Designing an antibody against the sulfur carrier protein ThiS

A phenylalanine sat at the centre of this site on the bacterial sulfur carrier protein ThiS, just ahead of a valine and the three glycines that end the chain. The binder was an antibody Fv, numbered here sequentially along each chain. All structures and outcomes below came from computer predictions, and none was measured.

Target: MDITVNGKAREIQDGICIQELLDQMQLDCMQVVVEHNNNIIPRQRLAETPLNNGDALEVIHFVGGG

Starting design: VH: EVQLVESGGGLVQPGGSLRLSCAASGFTYSNYLDHWVRQAPGKGLEWVASIYNKHDSTYYADSVKGRFTISADTSKNTAYLQMNSLRAEDTAVYYCAREIVSYEKGSLYWGQGTLVTVSS VL: DIQMTQSPSSLSASVGDRVTITCRASQSIYNNLAWYQQKPGKAPKLLIYSASTLQSGVPSRFSGSRSGTDFTLTISSLQPEDFATYYCQQAEFGLWTFGQGTKVEIK

The two are predicted to dock like this:
Amino acid sequence: MDITVNGKAREIQDGICIQELLDQMQLDCMQVVVEHNNNIIPRQRLAETPLNNGDALEVIHFVGGG
Amino acid sequence: EVQLVESGGGLVQPGGSLRLSCAASGFTYSNYLDHWVRQAPGKGLEWVASIYNKHDSTYYADSVKGRFTISADTSKNTAYLQMNSLRAEDTAVYYCAREIVSYEKGSLYWGQGTLVTVSS
Amino acid sequence: DIQMTQSPSSLSASVGDRVTITCRASQSIYNNLAWYQQKPGKAPKLLIYSASTLQSGVPSRFSGSRSGTDFTLTISSLQPEDFATYYCQQAEFGLWTFGQGTKVEIK
């Protein structure tokens, strides 16, 4: 399936969740905030939030996270 | 180069209202949070409210919920704090801070503060 | 709500002393902790973020560390310009909490 991550197109495996994508990107979920289709997703919900074709993901760094 | 300037402080009676402004200059970023932090005379720092400009997502300290409203006008590069039903314990220097967020790192800038005095 | 308990509330030290300030979070905040310096009549100045990362332009005598929910700011050799009040801060996205502050006085 095709999604957008930080404004750039990315082809990913069907059936994965946000946490699995962060793991593939080698990102610590404690260092970032994730927006999924313009909604901030709490860290405890990253593993239960599936990715769908055409989704937009923003992976954002902030001062407290590093 | 990056500057935040607070304004709108002053003397107000209990039960009154004030609107604070935080005008930003030297910024080119599109995603940020604006924060208000206050400091009562001789006391510590207390976080008041935050807004994430991208979604107008707002966050409030329990001490101000229902009385204060944070907002932003991105076209004027300005954040606002509308303070209603003011009480003596709201007397403080009010600082604004801007937290720039991005795909790579965050940055934080502070204003110099504006004094709000709530007194009969 | 997360509580940040900072100690001591004040201390006196001589130039050249090693100064240690501690801050305890009421629950795990991971590395989402910042340290600030504030001088009278001035805005707070960020010293350390993410528990241990030194802000650009901050002297290397400042350092931060974490052990579980306990966080430490250390000044390895106190200088006259370090007379100030120091605050820890839980710095989660959109939800901030400050410690009570520690006033550092130079003898």

In the starting model, CDR-H3 lay along target E58 to V63, while VH Y52, K54 and H55 gathered around target E35. The VL loops met target M30, V33, R43 and the tail from F62 onward. Each new design was made from the running best and compared with it.

1. The binder was changed by VH S102Q, at a CDR-H3 serine whose backbone hydrogen bonded to that of target H61. The predicted result was weaker binding. The glutamine only grazed target V59, I60 and H61, and the backbone bond was gone. VL N32 picked up target F62, but VH Y52 lost its packing against target E35. A small side chain probably let the two backbones approach closely enough to pair.

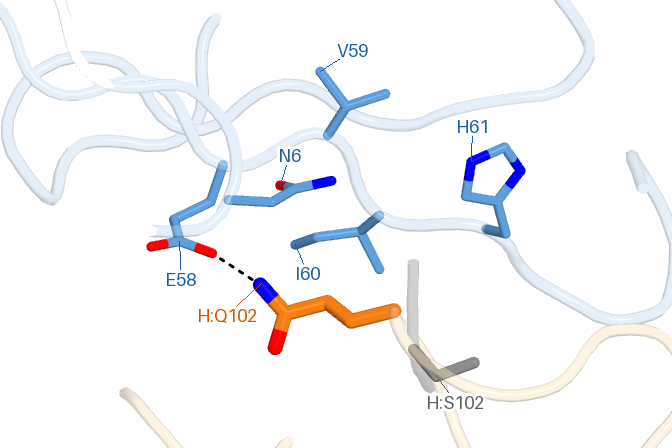
VH S102Q near target V59, I60 and H61, with the old side chain in gray, the new one in orange and target residues in blue. Only one of the repeated predictions is pictured each time, with dashes for its possible hydrogen bonds; the text goes by what most predictions agree on, which may be fewer bonds.

2. VL S50, in CDR-L2, hydrogen bonded to the backbone of target G66. With VL S50D, predicted binding came out far weaker than for the running best, and the model found no reliable way to dock the pair. Target G66 ends the chain and would carry a negative carboxylate, so an aspartate beside it may have been repelled.

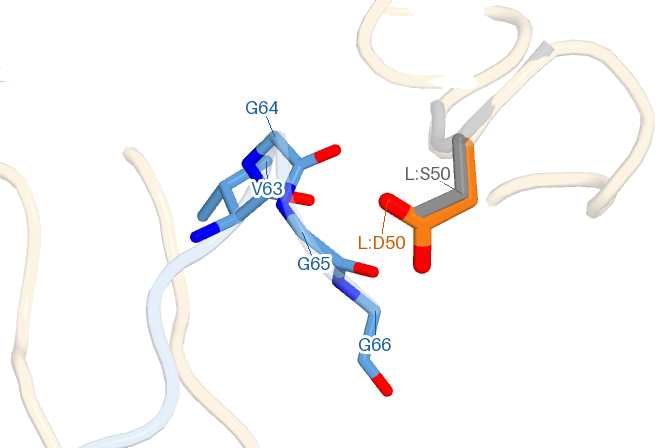
VL S50D beside the target tail, V63 to G66.

3. VH Y103I + VL Y30W replaced two tyrosines. The first, in CDR-H3, packed against target N6 and E58, hydrogen bonded to E58 and made a backbone bond to target H61; the second, in CDR-L1, rested on target M30. The variant was predicted to bind far less tightly than the running best, with no dependable pose. Isoleucine lacks tyrosine's ring and hydroxyl, and tryptophan needs more room, so either mutation could have been responsible.

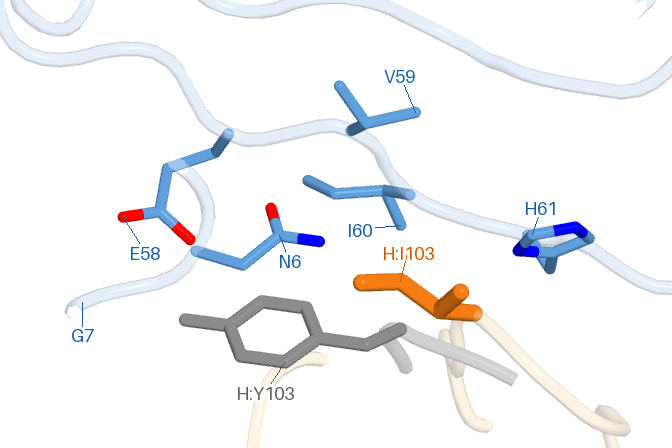
VH Y103I near target N6, E58, I60 and H61.

4. VL N32L + VL S50T altered a CDR-L1 asparagine lying against target G64 and the serine bonded to target G66. The predicted effect on binding was an improvement, and this became the running best. VL L32 packed on target F62 and VL T50 on target G65, while VL Y49 moved its contact from target V63 to G66. Added nonpolar packing may have outweighed the lost hydrogen bond, though this design alone could not divide the credit.

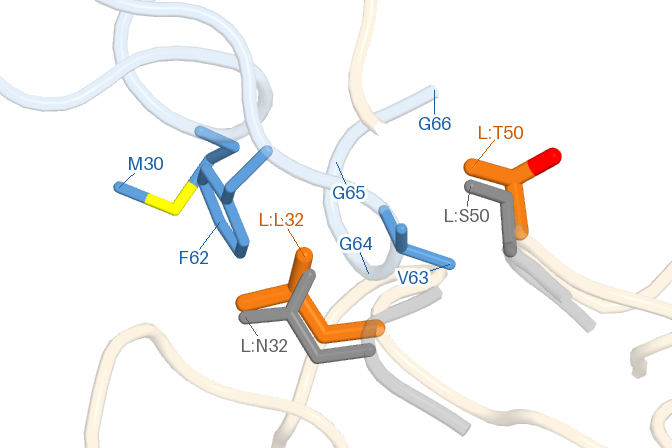
VL N32L + VL S50T with target M30 and F62 to G66.

5. Next came VL N31P, at a CDR-L1 position that only brushed target Q31 and G64. Computed binding was enhanced, and the proline was carried forward. It packed against target M30 and Q31, while neighbouring VL Y30 gave up its contact with M30. Proline offers a compact nonpolar ring and restricts the backbone, so it may have both filled this spot and steadied the loop.

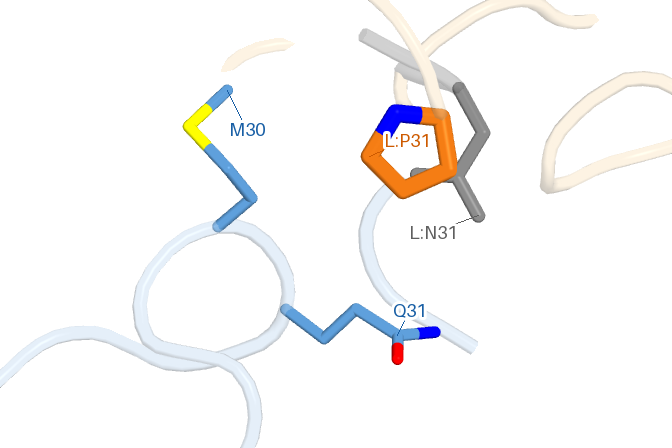
VL N31P next to target M30 and Q31.

6. VH E99, at the base of CDR-H3, packed on target V63 and hydrogen bonded to its backbone. With VH E99G, modelled binding came out much weaker, and no convincing complex formed. Glycine removed the whole side chain, which probably left the target's backbone without a partner and may also have loosened the loop.

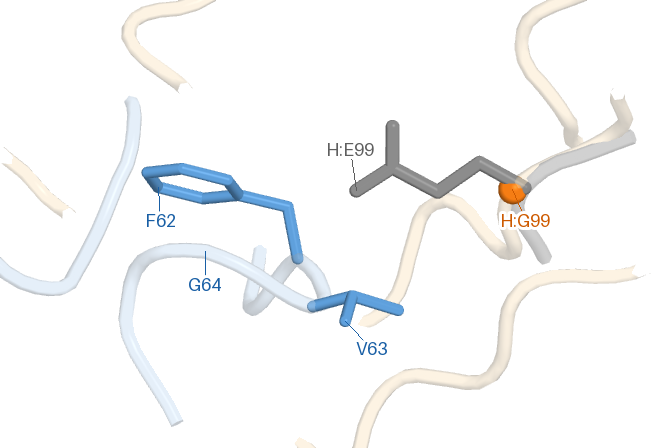
VH E99G near target F62, V63 and G64.

7. VH G106Y + VL P31S changed a CDR-H3 glycine that lightly touched target H61, F62 and V63, along with the proline on target M30 and Q31. This variant was expected to bind far less tightly than the running best, and its placement was uncertain. Tyrosine may have crowded the target's tail, or serine may have forfeited the proline's packing and rigidity. The two effects could not be separated.

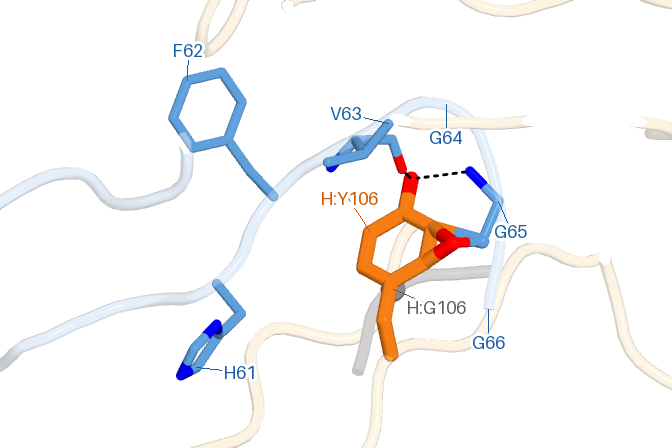
VH G106Y alongside target H61 to G66.

8. VL E92L replaced the CDR-L3 glutamate that formed a salt bridge with target R43. The effect on predicted binding was a large reduction, leaving no trustworthy pose. Leucine is similar in bulk but cannot pair with a positive charge, which suggested that the acidic group was what this position needed.

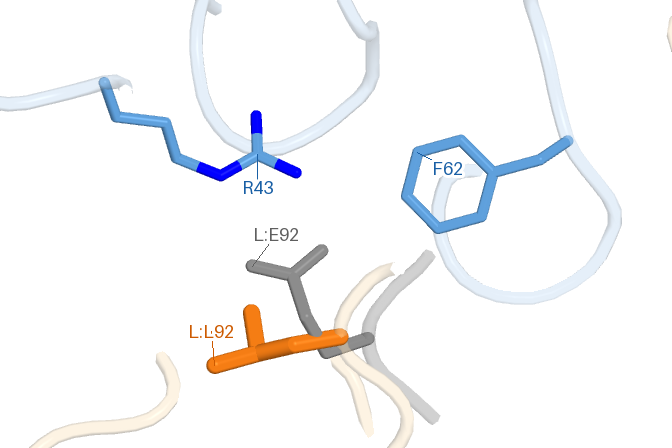
VL E92L with target R43 and F62.

9. The binder was changed by VH Y103D. In the running best, this tyrosine lay against target N6, E58 and I60, keeping its hydrogen bonds to target E58 and H61. Predicted binding was severely impaired, and the model did not settle on an arrangement. Aspartate would have removed the ring's broad packing surface and brought a negative charge toward target E58, both plausible costs.

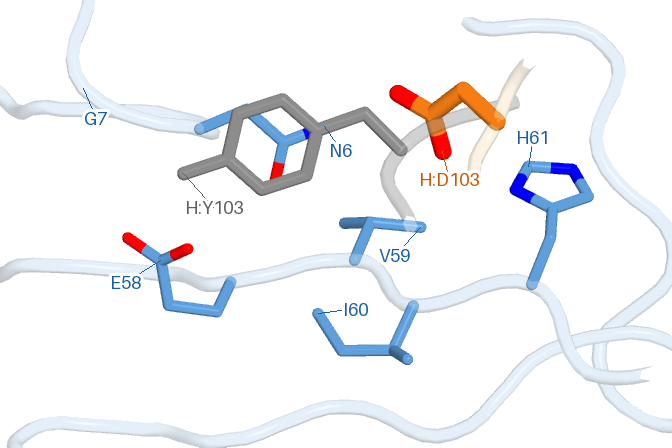
VH Y103D among target N6, E58, I60 and H61.

10. VH S107, in CDR-H3, made only glancing contact with target V63. With VH S107F, computed binding came out far weaker. The phenylalanine found no consistent partner, and the pose shifted. VH L33 met target I40, and VH H55 and S57 hydrogen bonded to target N38, but VH E99 lost its hold on target V63 and VH H55 stopped packing on target E35. The ring may have been too bulky for the original arrangement.

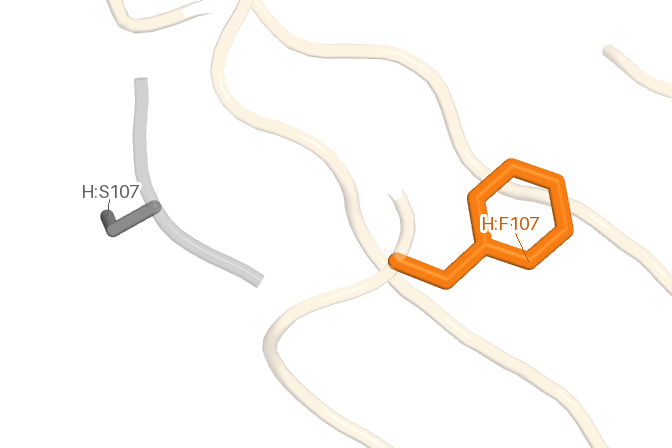
Close-up of VH S107F, with no target residue near enough to be drawn.

11. VL L32N restored the starting asparagine where leucine now packed on target M30 and F62. The variant was predicted to bind less tightly than the running best. The asparagine hydrogen bonded to the backbones of target M30 and G64 and lay against G64, but no longer packed on F62. This isolated a benefit of leucine in this background: covering the nonpolar side chains seemed to be worth more than those hydrogen bonds.

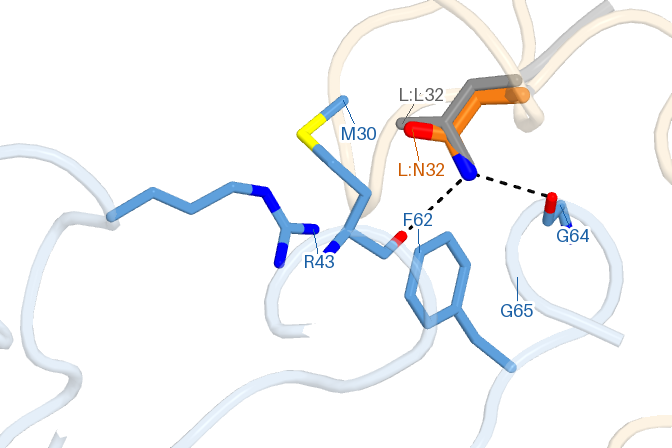
VL L32N with target M30, F62 and G64.

12. VH E99M returned to the glutamate that packed on target V63 and bonded to its backbone. The modelled effect on binding was a steep reduction, with no credible docking. Methionine has roughly glutamate's reach and could supply packing, but is a poor hydrogen bond acceptor. Taken with the glycine variant, this pointed to the carboxylate as the important feature.

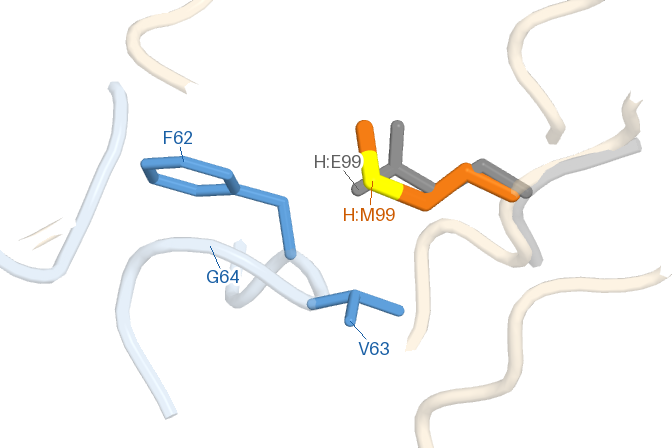
VH E99M beside target F62, V63 and G64.

13. The mutation VL F93Y added a hydroxyl to the CDR-L3 ring that packed against target V33 and F62. What followed in the prediction was a large loss of binding, and the complex could not be placed with confidence. The ring probably occupied a snug, nonpolar space with neither room nor a partner for a polar tip.

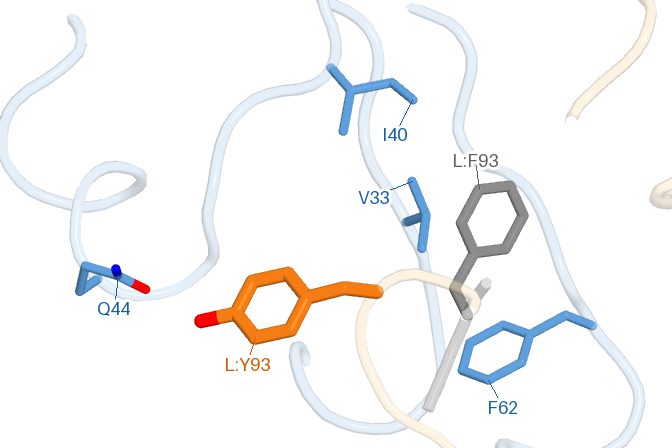
VL F93Y near target V33, I40 and F62.

14. VH Y103K put a positive charge in place of the tyrosine that contacted target N6, E58, I60 and H61. Predicted binding came out far weaker than for the running best. The lysine merely skimmed target H61 and formed no salt bridge with target E58. Since neither charge could stand in for tyrosine, the flat ring and its hydroxyl likely mattered more than charge matching.

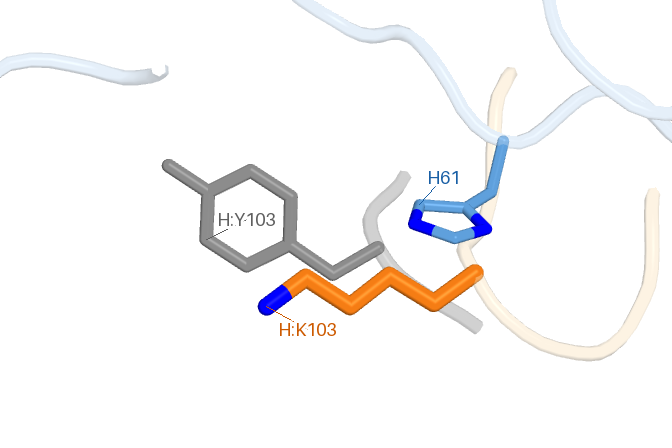
VH Y103K with target H61.

15. VL F93R exchanged the phenylalanine on target V33 and F62 for arginine. The resulting complex was expected to be much less tight, and no reliable pose emerged. Burying a charge against nonpolar side chains is costly, so this agreed with the tyrosine variant in suggesting that the spot needed a purely hydrophobic group.

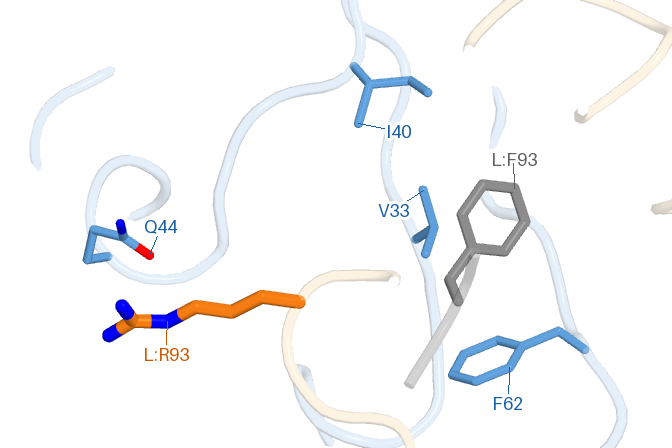
VL F93R near target V33, I40 and F62.

16. VH Y59R changed a CDR-H2 tyrosine that just reached target I40. Its computed effect on binding was a large reduction. The arginine made no lasting contact, and the pose moved. VH E99 gained packing on target F62, but VL P31 left target Q31, VL T50 left target G65, and the salt bridge from VL E92 to target R43 broke. The tyrosine's faint contact did not explain so wide a disturbance.

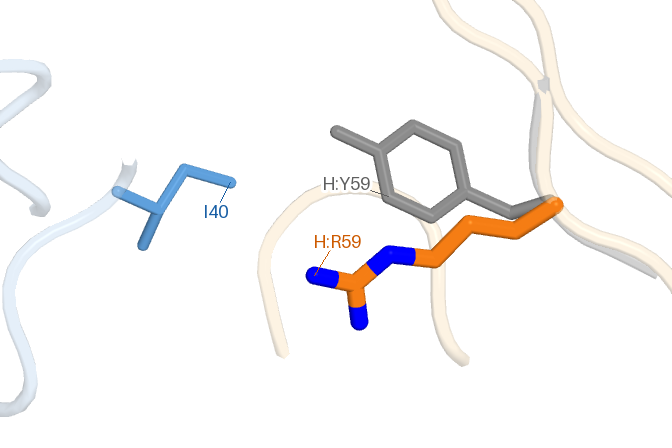
VH Y59R with target I40.

17. The binder was changed by VL Y49V, at a framework tyrosine just before CDR-L2 that rested on target G66. Binding was predicted to strengthen, making this the running best. The valine packed on target V63, as did VH L108. Removing the large ring may have let the target's valine settle between these aliphatic side chains from the two antibody chains.

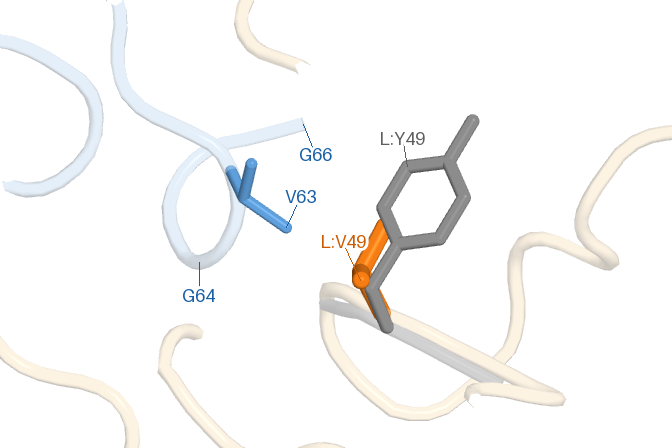
VL Y49V with target V63, G64 and G66.

Design 17 was the best overall, with a confidently modelled interface and predicted binding far stronger than at the start. It carried VL N31P + N32L + Y49V + S50T and an unchanged VH.

Final design: VH: EVQLVESGGGLVQPGGSLRLSCAASGFTYSNYLDHWVRQAPGKGLEWVASIYNKHDSTYYADSVKGRFTISADTSKNTAYLQMNSLRAEDTAVYYCAREIVSYEKGSLYWGQGTLVTVSS VL: DIQMTQSPSSLSASVGDRVTITCRASQSIYPLLAWYQQKPGKAPKLLIVTASTLQSGVPSRFSGSRSGTDFTLTISSLQPEDFATYYCQQAEFGLWTFGQGTKVEIK

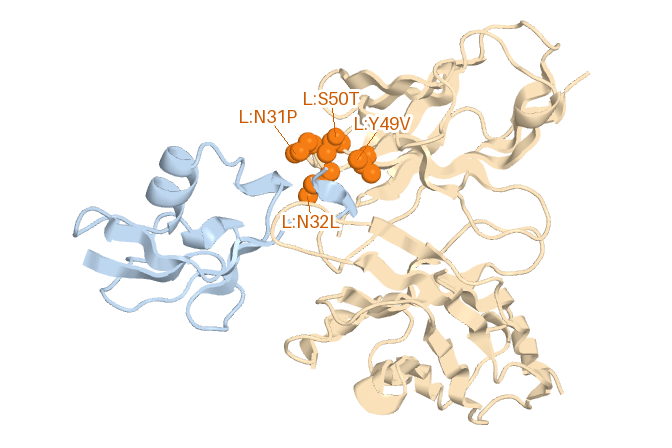
The final complex, with the target in pale blue, the binder in pale orange and side chains that differ from the start as orange spheres.

The predictions favored a binder that covered the target's hydrophobic patch with closely fitting nonpolar side chains. That meant leucine at VL 32 on target M30 and F62, proline at VL 31 on target M30 and Q31, phenylalanine at VL 93 on target V33 and F62, and valine at VL 49 joining VH L108 on target V63. Threonine at VL 50 lay against target G65, though its own contribution was never isolated.

Around that patch, they favored keeping specific polar partners: glutamate at VH 99 for the backbone of target V63, glutamate at VL 92 for target R43, a small serine at VH 102 for backbone pairing with target H61, and tyrosine at VH 103 for target N6, E58 and I60. VH Y52, K54 and H55 held target E35, and VH V101 packed on target I60 and F62, but none of these was varied.

The changes to avoid, by the same predictions, were an acid beside the target's C-terminus, polar groups at VL 32 or VL 93, the loss of either glutamate, a charge at VH 103, and bulkier residues at VH 102 or VH 107. Arginine at VH 59 was also disfavored, a reminder that a lightly touching residue was not necessarily free to change.